Mutating an antibody Fv against an HNH domain-containing protein

The target is an HNH domain-containing protein from a Pseudonocardiales bacterium.

Target sequence, whose residues carry no prefix: MLRDQLDPAAAIRHAETVCLDSGKTNRTPCWICGRPIRYARAAVHRLIGVADGGDPTDPDNLVPAHRSCAPVPNSRRW

Starting Fv, with the heavy (H:) and light (L:) chains each numbered sequentially: VH: DVQLQESGPGLVKPSQSLSLTCTVTGYSITSGYDWNWIRQFPGNELEWMGYISDDGSTNYNPSLKSRISITRDTSKNQFFLQLNPVTTEDTATYYCARNHYLRKDFDYWGQGTLVTVSA VL: DIKMTQSPSLMSASPGEKVTMTCSASSSVNPVYWYQQKPRSSPKPWIYLNSKLASGVPARFSGSGSGTSYSLTISSMEAEDAATYYCQQVNNLITTFGAGTKLEIK

All structures and binding effects described here are computational predictions, and none comes from experiment.

1. The first design mutates H:aspartate 55 to serine and H:lysine 104 to arginine. H:Asp55, in CDR-H2, has no lasting contact with the target, while H:Lys104, in CDR-H3, lies against Trp31 and hydrogen-bonds to its backbone. The design is predicted to bind better than the starting Fv and becomes the parent, the best design so far and the base for further mutations. H:Ser55 stays clear of the target, and H:Arg104 keeps the packing on Trp31 without the hydrogen bond. Elsewhere, H:Leu102 gains contact with Leu47, L:Leu49 with Asn61 and L:Asn92 with Gly34. A closer overall fit may explain the gain, which cannot be assigned to either mutation alone.

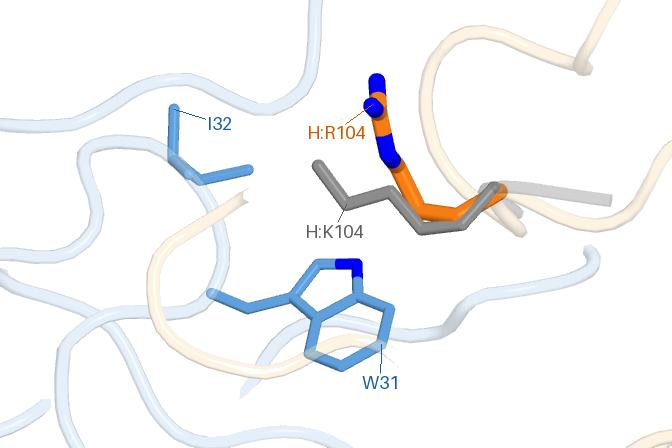
H:lysine 104 to arginine beside Trp31 and Ile32, with the old side chain in gray, the new one in orange and target residues in blue. Dashes in these pictures mark polar contacts in a single prediction; some don't hold up in repeat predictions, and the text doesn't count them.

2. Next come H:leucine 102 to isoleucine and L:leucine 49 to glycine. H:Leu102 makes a backbone hydrogen bond to Trp31 and touches Leu47; L:Leu49, in CDR-L2, rests on Leu47, Ile48 and Asn61. The calculation strongly disfavors the pair and finds no reliable binding arrangement. Glycine removes a side chain from a hydrophobic patch, and isoleucine branches closer to a hydrogen-bonded backbone, so either could be responsible.

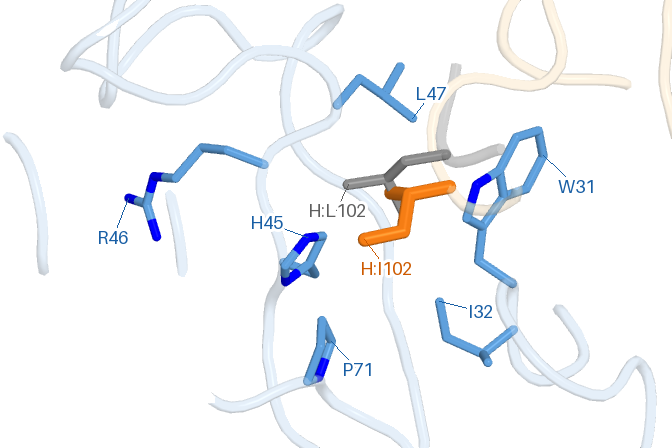
H:leucine 102 to isoleucine, shown with Trp31, Ile32, Leu47 and Pro71.

3. This design changes L:leucine 49 to lysine and L:asparagine 92 to glycine. The leucine covers Leu47, Ile48 and Asn61, and the asparagine, in CDR-L3, meets Gly34. Predicted binding is much worse. L:Lys49 keeps all those neighbors and adds a hydrogen bond to Asn61, while L:Gly92 only grazes Pro29 and Gly34. The new bond may not repay the cost of placing a charge beside hydrophobic residues, though glycine could also loosen CDR-L3.

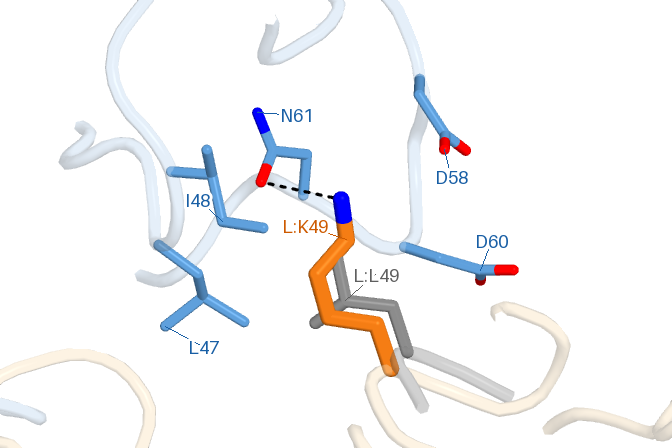
L:leucine 49 to lysine among Leu47, Ile48, Asp58, Asp60 and Asn61.

4. The mutations are H:threonine 30 to glycine and L:tyrosine 33 to methionine. H:Thr30, in CDR-H1, is away from the target, and L:Tyr33, in CDR-L1, just brushes Leu47. In silico, the design underperforms by a wide margin. Neither new residue holds a contact, and L:Tyr48 loses Ile48 while L:Leu49 loses Asn61. The tyrosine ring may brace these neighbors, although added flexibility in CDR-H1 is another possible cause.

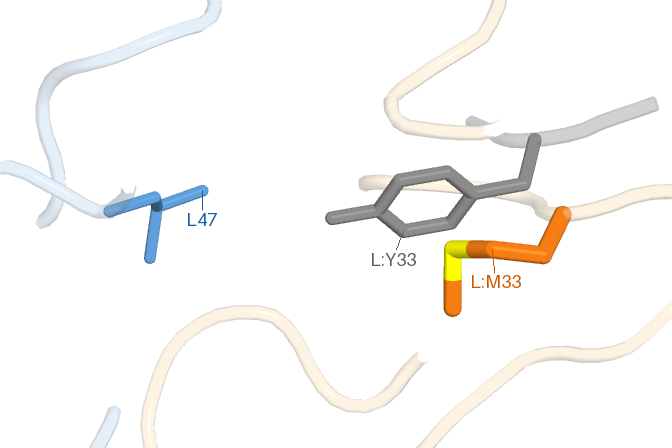
L:tyrosine 33 to methionine near Leu47.

5. A single mutation takes L:asparagine 91 to isoleucine, at a CDR-L3 position in faint contact with Pro29. It is expected to reduce affinity, and the parent is kept. L:Ile91 does settle against Pro29, and H:Leu102 and L:Leu93 reach Ile32. However, H:Arg103 leaves Ile48, L:Leu49 leaves Asn61 and L:Asn92 trades Gly34 for Pro29. In this background, the local hydrophobic gain seems to cost more elsewhere.

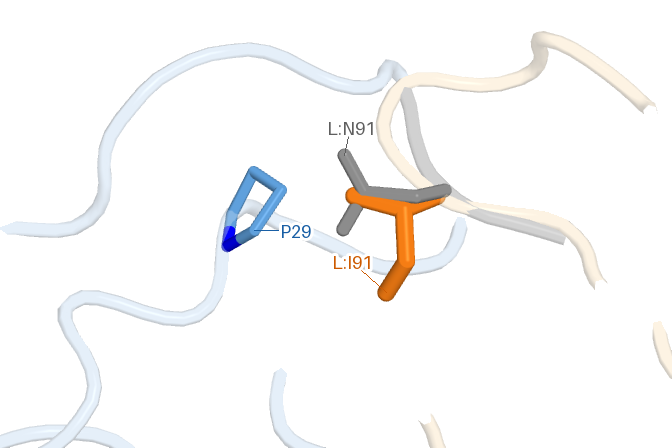
L:asparagine 91 to isoleucine next to Pro29.

6. Two CDR-H3 neighbors change together, H:tyrosine 101 to phenylalanine and H:leucine 102 to alanine. The tyrosine lies on Val72, and the leucine contacts Leu47 and bonds through its backbone to Trp31. The design is predicted to bind far worse, with no dependable model of the complex. Alanine's inability to fill the leucine's space is a plausible cause, but the missing tyrosine hydroxyl may also matter.

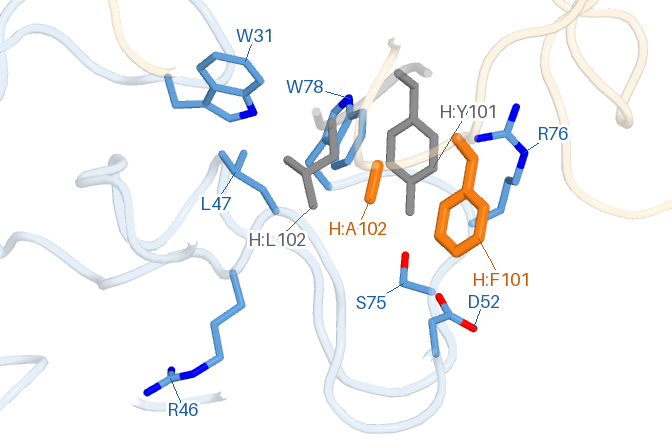
H:tyrosine 101 to phenylalanine and H:leucine 102 to alanine, with Trp31, Leu47 and Arg76 among the residues drawn.

7. Here the mutation is L:leucine 93 to proline, where CDR-L3 touches Cys33. The calculation rates the design about level with the parent, which is retained. The Fv shifts on the target: L:Pro93 skims Trp78, and H:Trp48, H:Tyr51 and H:Asn99 all gain contact with that tryptophan. These contacts may offset the loss at Cys33, so an unchanged prediction can conceal a changed interface.

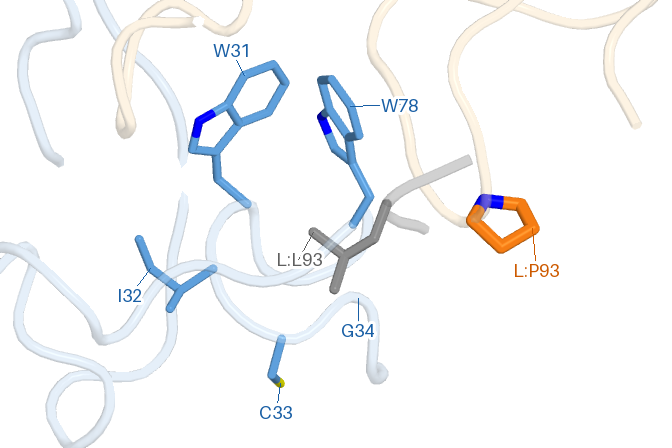
L:leucine 93 to proline, shown with Cys33, Gly34 and Trp78.

8. This design carries only H:leucine 102 to tyrosine, replacing the residue that meets Leu47 and hydrogen-bonds to Trp31. A large drop in affinity is predicted. The backbone bond survives, but the ring lies against Ile32 and His45 instead of Leu47. This isolated change suggests that the backbone bond is not enough, and that leucine's size and shape suit the site.

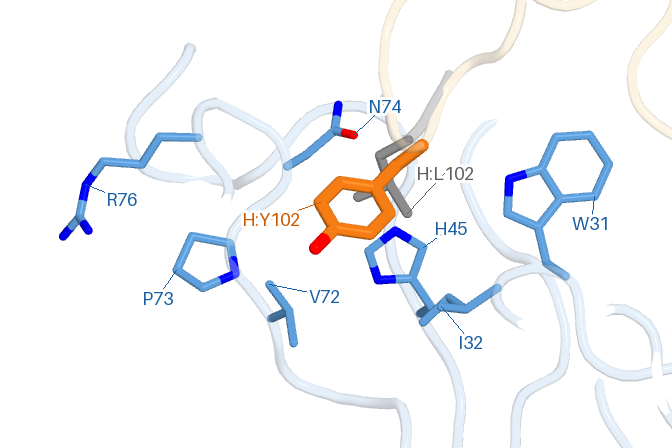
H:leucine 102 to tyrosine beside Trp31, Ile32 and His45.

9. The next pair is H:serine 55 to tryptophan and L:serine 28 to asparagine. H:Ser55 has no persistent partner, whereas L:Ser28, in CDR-L1, touches and hydrogen-bonds to Asn26 in a target helix. The design is heavily disfavored by the calculation, and its placement is uncertain. Tryptophan may be too bulky for CDR-H2 here, or the longer asparagine may spoil the bond to Asn26.

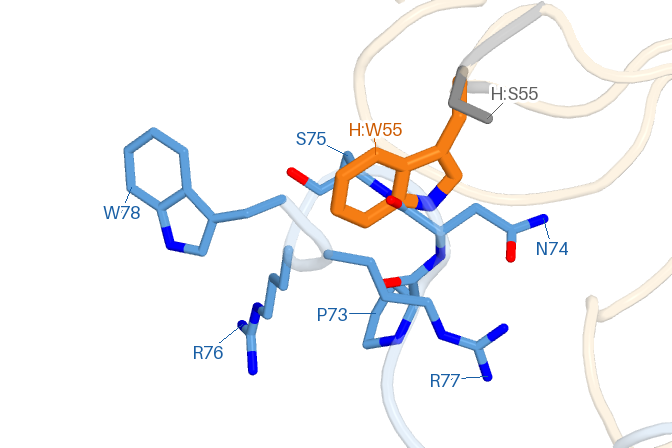
H:serine 55 to tryptophan, laid onto the parent's pose near the target segment from Pro73 to Trp78.

10. In CDR-H3, the design mutates H:leucine 102 to tryptophan and H:arginine 103 to valine. Both original residues touch Leu47; the leucine also bonds to Trp31, and the arginine extends to Ile48. The result badly underperforms in silico and yields no trustworthy complex. Tryptophan may overfill position 102, while valine probably lacks the reach of arginine, whose long aliphatic stem can cover hydrophobic surface.

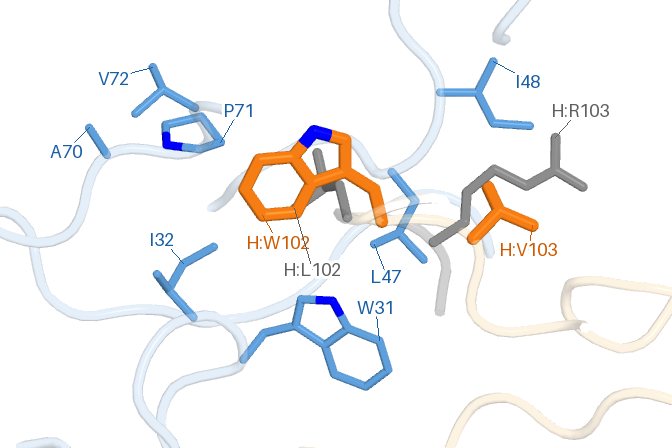
H:leucine 102 to tryptophan and H:arginine 103 to valine, overlaid on the parent's pose with Trp31, Leu47 and Ile48.

11. This design combines L:tyrosine 48 to aspartate with L:leucine 49 to proline. The framework tyrosine rests on Ile48, and the leucine spans Leu47, Ile48 and Asn61. Together the mutations are expected to reduce affinity sharply, and no convincing bound structure emerges. Aspartate brings a charge to the hydrophobic patch and proline constrains the start of CDR-L2, either of which could disrupt the fit.

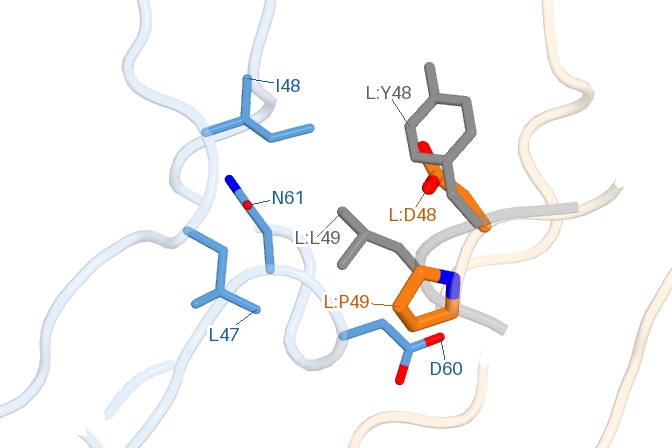
L:tyrosine 48 to aspartate and L:leucine 49 to proline, placed on the parent's pose beside Leu47, Ile48, Asp60 and Asn61.

12. The sole mutation is L:tyrosine 48 to glutamine, at the framework contact with Ile48. The design is predicted to bind worse. L:Gln48 makes no sustained contact, and L:Lys52 gives up its salt bridge with Asp58 and lies against Ile48. L:Asn50 also loses its packing on Asp60, and H:Leu102 exchanges Leu47 for Ile32. The aromatic ring appears both to cover Ile48 and to keep the surrounding contacts aligned.

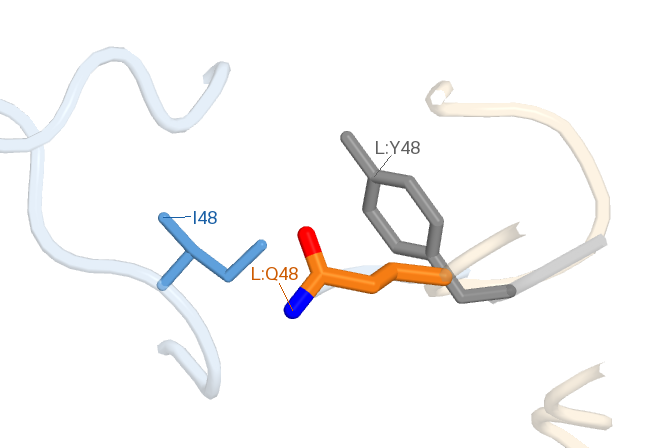
L:tyrosine 48 to glutamine next to Ile48.

13. Now the mutations are H:glycine 32 to glutamate and L:leucine 49 to arginine. The CDR-H1 glycine does not engage the target; the leucine contacts Leu47, Ile48 and Asn61. The calculation puts this design far below the parent. H:Glu32 only just reaches Arg76, which forms a salt bridge with H:Asp54 and meets H:Tyr101. L:Arg49 keeps Leu47 and Ile48 but loses Asn61, and L:Tyr48 comes off Ile48. As with lysine, a charge at position 49 may be unsuitable, though the glutamate could share the blame.

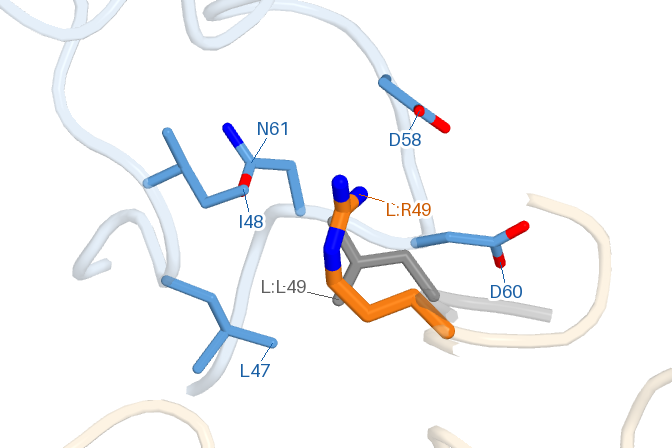
L:leucine 49 to arginine among Leu47, Ile48, Asp58, Asp60 and Asn61.

14. This design pairs H:asparagine 99 to serine with L:asparagine 91 to isoleucine. H:Asn99, in CDR-H3, has no regular target contact, and L:Asn91 lightly touches Pro29. The combination outperforms in silico and becomes the parent. L:Ile91 again rests on Pro29, and H:Ser99 remains off the target. CDR-H2 gains contacts, with H:Ser53 hydrogen-bonding to Asn74 and H:Ser55 lying against Ser75. Since the isoleucine alone was disfavored in design 5, the serine makes the difference in this background, perhaps by letting the heavy-chain loops settle differently. Whether it would help without the isoleucine is untested.

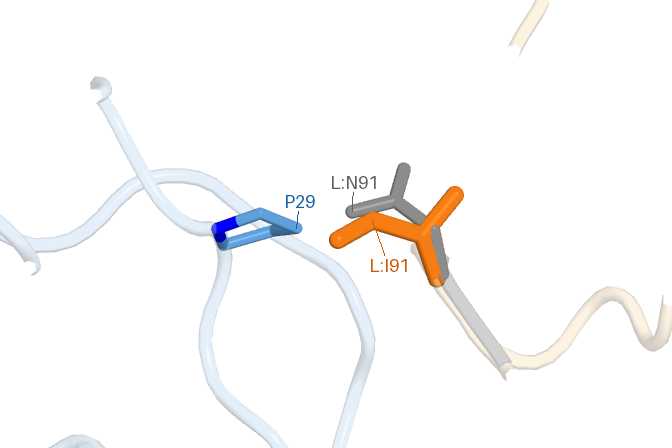
L:asparagine 91 to isoleucine beside Pro29.

15. The next mutations are H:tyrosine 101 to aspartate and L:asparagine 30 to glycine. The tyrosine now lies along Val72 and Pro73, while the CDR-L1 asparagine makes glancing contacts with Trp31, Pro59, Asp60, Leu62 and Val63. Lower affinity is expected, so the parent stands. H:Asp101 forms a salt bridge with Arg76, and L:Gly30 retains only a slight touch on Trp31. H:Ser53 loses Asn74, and H:Asp54 loses its bond to the Ser75 backbone. The salt bridge apparently cannot make up for these losses.

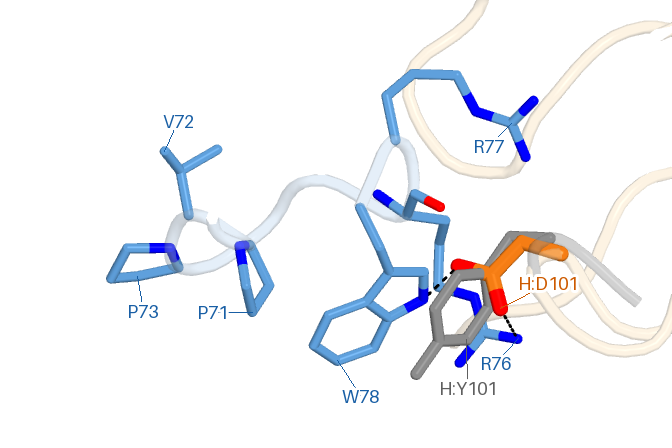
H:tyrosine 101 to aspartate, shown with Pro71, Val72, Pro73 and Arg76.

16. One mutation, L:asparagine 30 to histidine, replaces the residue loosely touching Trp31, Pro59, Asp60, Leu62 and Val63. It is expected to enhance affinity, and the design is carried forward as the parent. L:His30 sits against Asp60 and hydrogen-bonds to the backbones of Asp60 and Leu62, where a target helix gives way to a strand. The imidazole ring can both donate and accept hydrogen bonds, and it probably reaches backbone groups that asparagine could not hold.

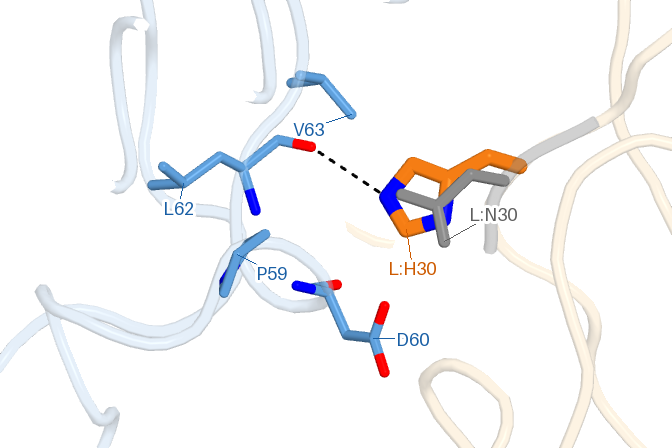
L:asparagine 30 to histidine with Pro59, Asp60, Leu62 and Val63.

17. This design changes L:proline 31 to leucine and L:leucine 49 to glycine. The CDR-L1 proline nestles against Trp31 and Leu47, and the leucine covers Leu47, Ile48 and Asn61. Binding is predicted to be much worse, and the Fv moves on the target. L:Leu31 keeps the proline's partners and adds Asp60, but L:Gly49 scarcely reaches Asp60. L:Lys52 gains contacts with Ile48 and the Asp60 backbone, while H:Ser53 and H:Asp54 lose their bonds to Asn74. A gap at position 49, or the loss of proline's rigidity, may dislodge the heavy chain as well.

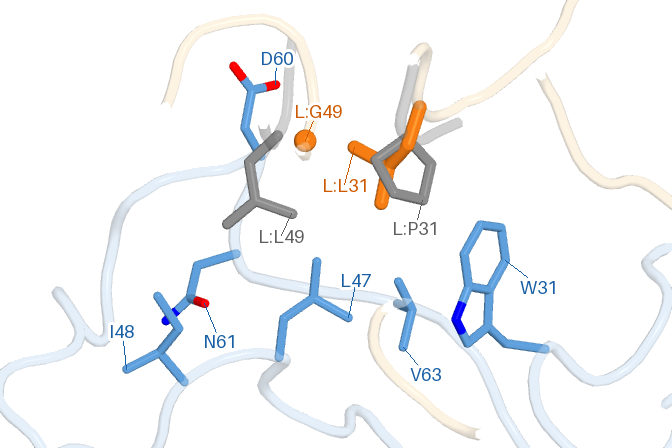
L:proline 31 to leucine and L:leucine 49 to glycine, shown with Trp31, Leu47, Ile48, Asp60 and Asn61.

18. The mutation here is H:arginine 104 to tryptophan. In this parent, the arginine lies against Trp31 and hydrogen-bonds to the backbones of Trp31 and Ile32. The change is strongly disfavored by the calculation. H:Trp104 loses those bonds and keeps only marginal contact with Trp31. The site seems to need a long, flexible hydrogen-bond donor such as arginine or the original lysine, and a rigid ring is a poor substitute.

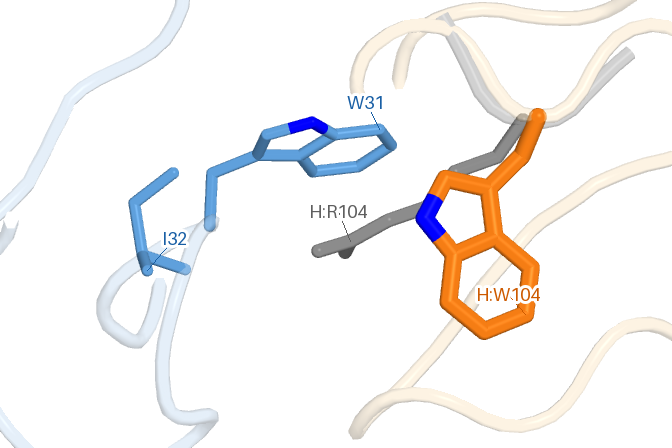
H:arginine 104 to tryptophan beside Trp31 and Ile32.

The best design overall is design 16, which is predicted to bind far better than the starting Fv and has a confidently modelled interface. It carries H:Ser55, H:Ser99, H:Arg104, L:His30 and L:Ile91.

Final sequence: VH: DVQLQESGPGLVKPSQSLSLTCTVTGYSITSGYDWNWIRQFPGNELEWMGYISDSGSTNYNPSLKSRISITRDTSKNQFFLQLNPVTTEDTATYYCARSHYLRRDFDYWGQGTLVTVSA VL: DIKMTQSPSLMSASPGEKVTMTCSASSSVHPVYWYQQKPRSSPKPWIYLNSKLASGVPARFSGSGSGTSYSLTISSMEAEDAATYYCQQVINLITTFGAGTKLEIK

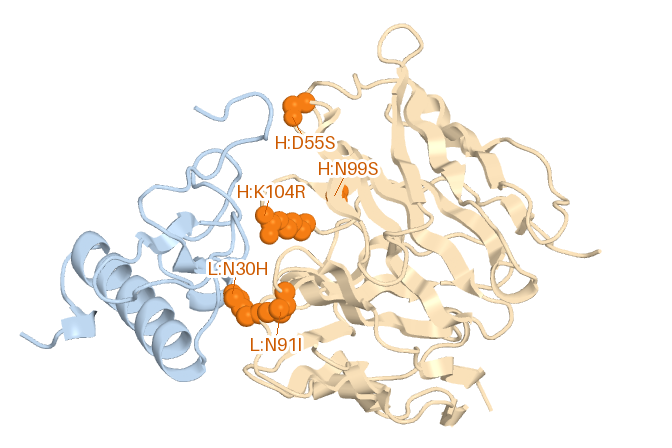
The whole final complex, with the target in pale blue, the binder in pale orange and side chains that differ from the start as orange spheres.

The predictions favor a binder that closely covers the target's Trp31, Leu47 and Ile48. They support a medium-sized aliphatic residue at H:Leu102 and an aromatic ring at L:Tyr48, with a long donor at H:Arg104 for the Trp31 and Ile32 backbone. L:Leu49, L:Pro31 and the stem of H:Arg103 complete the hydrophobic cover, and H:Tyr101 lies on Val72 and Pro73, although these were changed only in pairs.

Around this center, the models favor well-placed polar groups. L:His30 bonds to the Asp60 and Leu62 backbone, L:Asn50 to Asp60 and L:Ser28 to Asn26, while L:Lys52 pairs with Asp58. In CDR-H2, the small polar residues H:Ser53, H:Asp54, H:Ser55 and H:Ser57 engage Asn74 and Ser75. L:Ile91 is favored in the company of H:Ser99 and disfavored without it.

The calculations argue against large rings at H:102 and H:104 and against polar replacements for L:Tyr48. With less certainty, they also discourage charge, glycine or proline at L:49. A new salt bridge or hydrogen bond is not favored when it comes at the expense of the existing fit.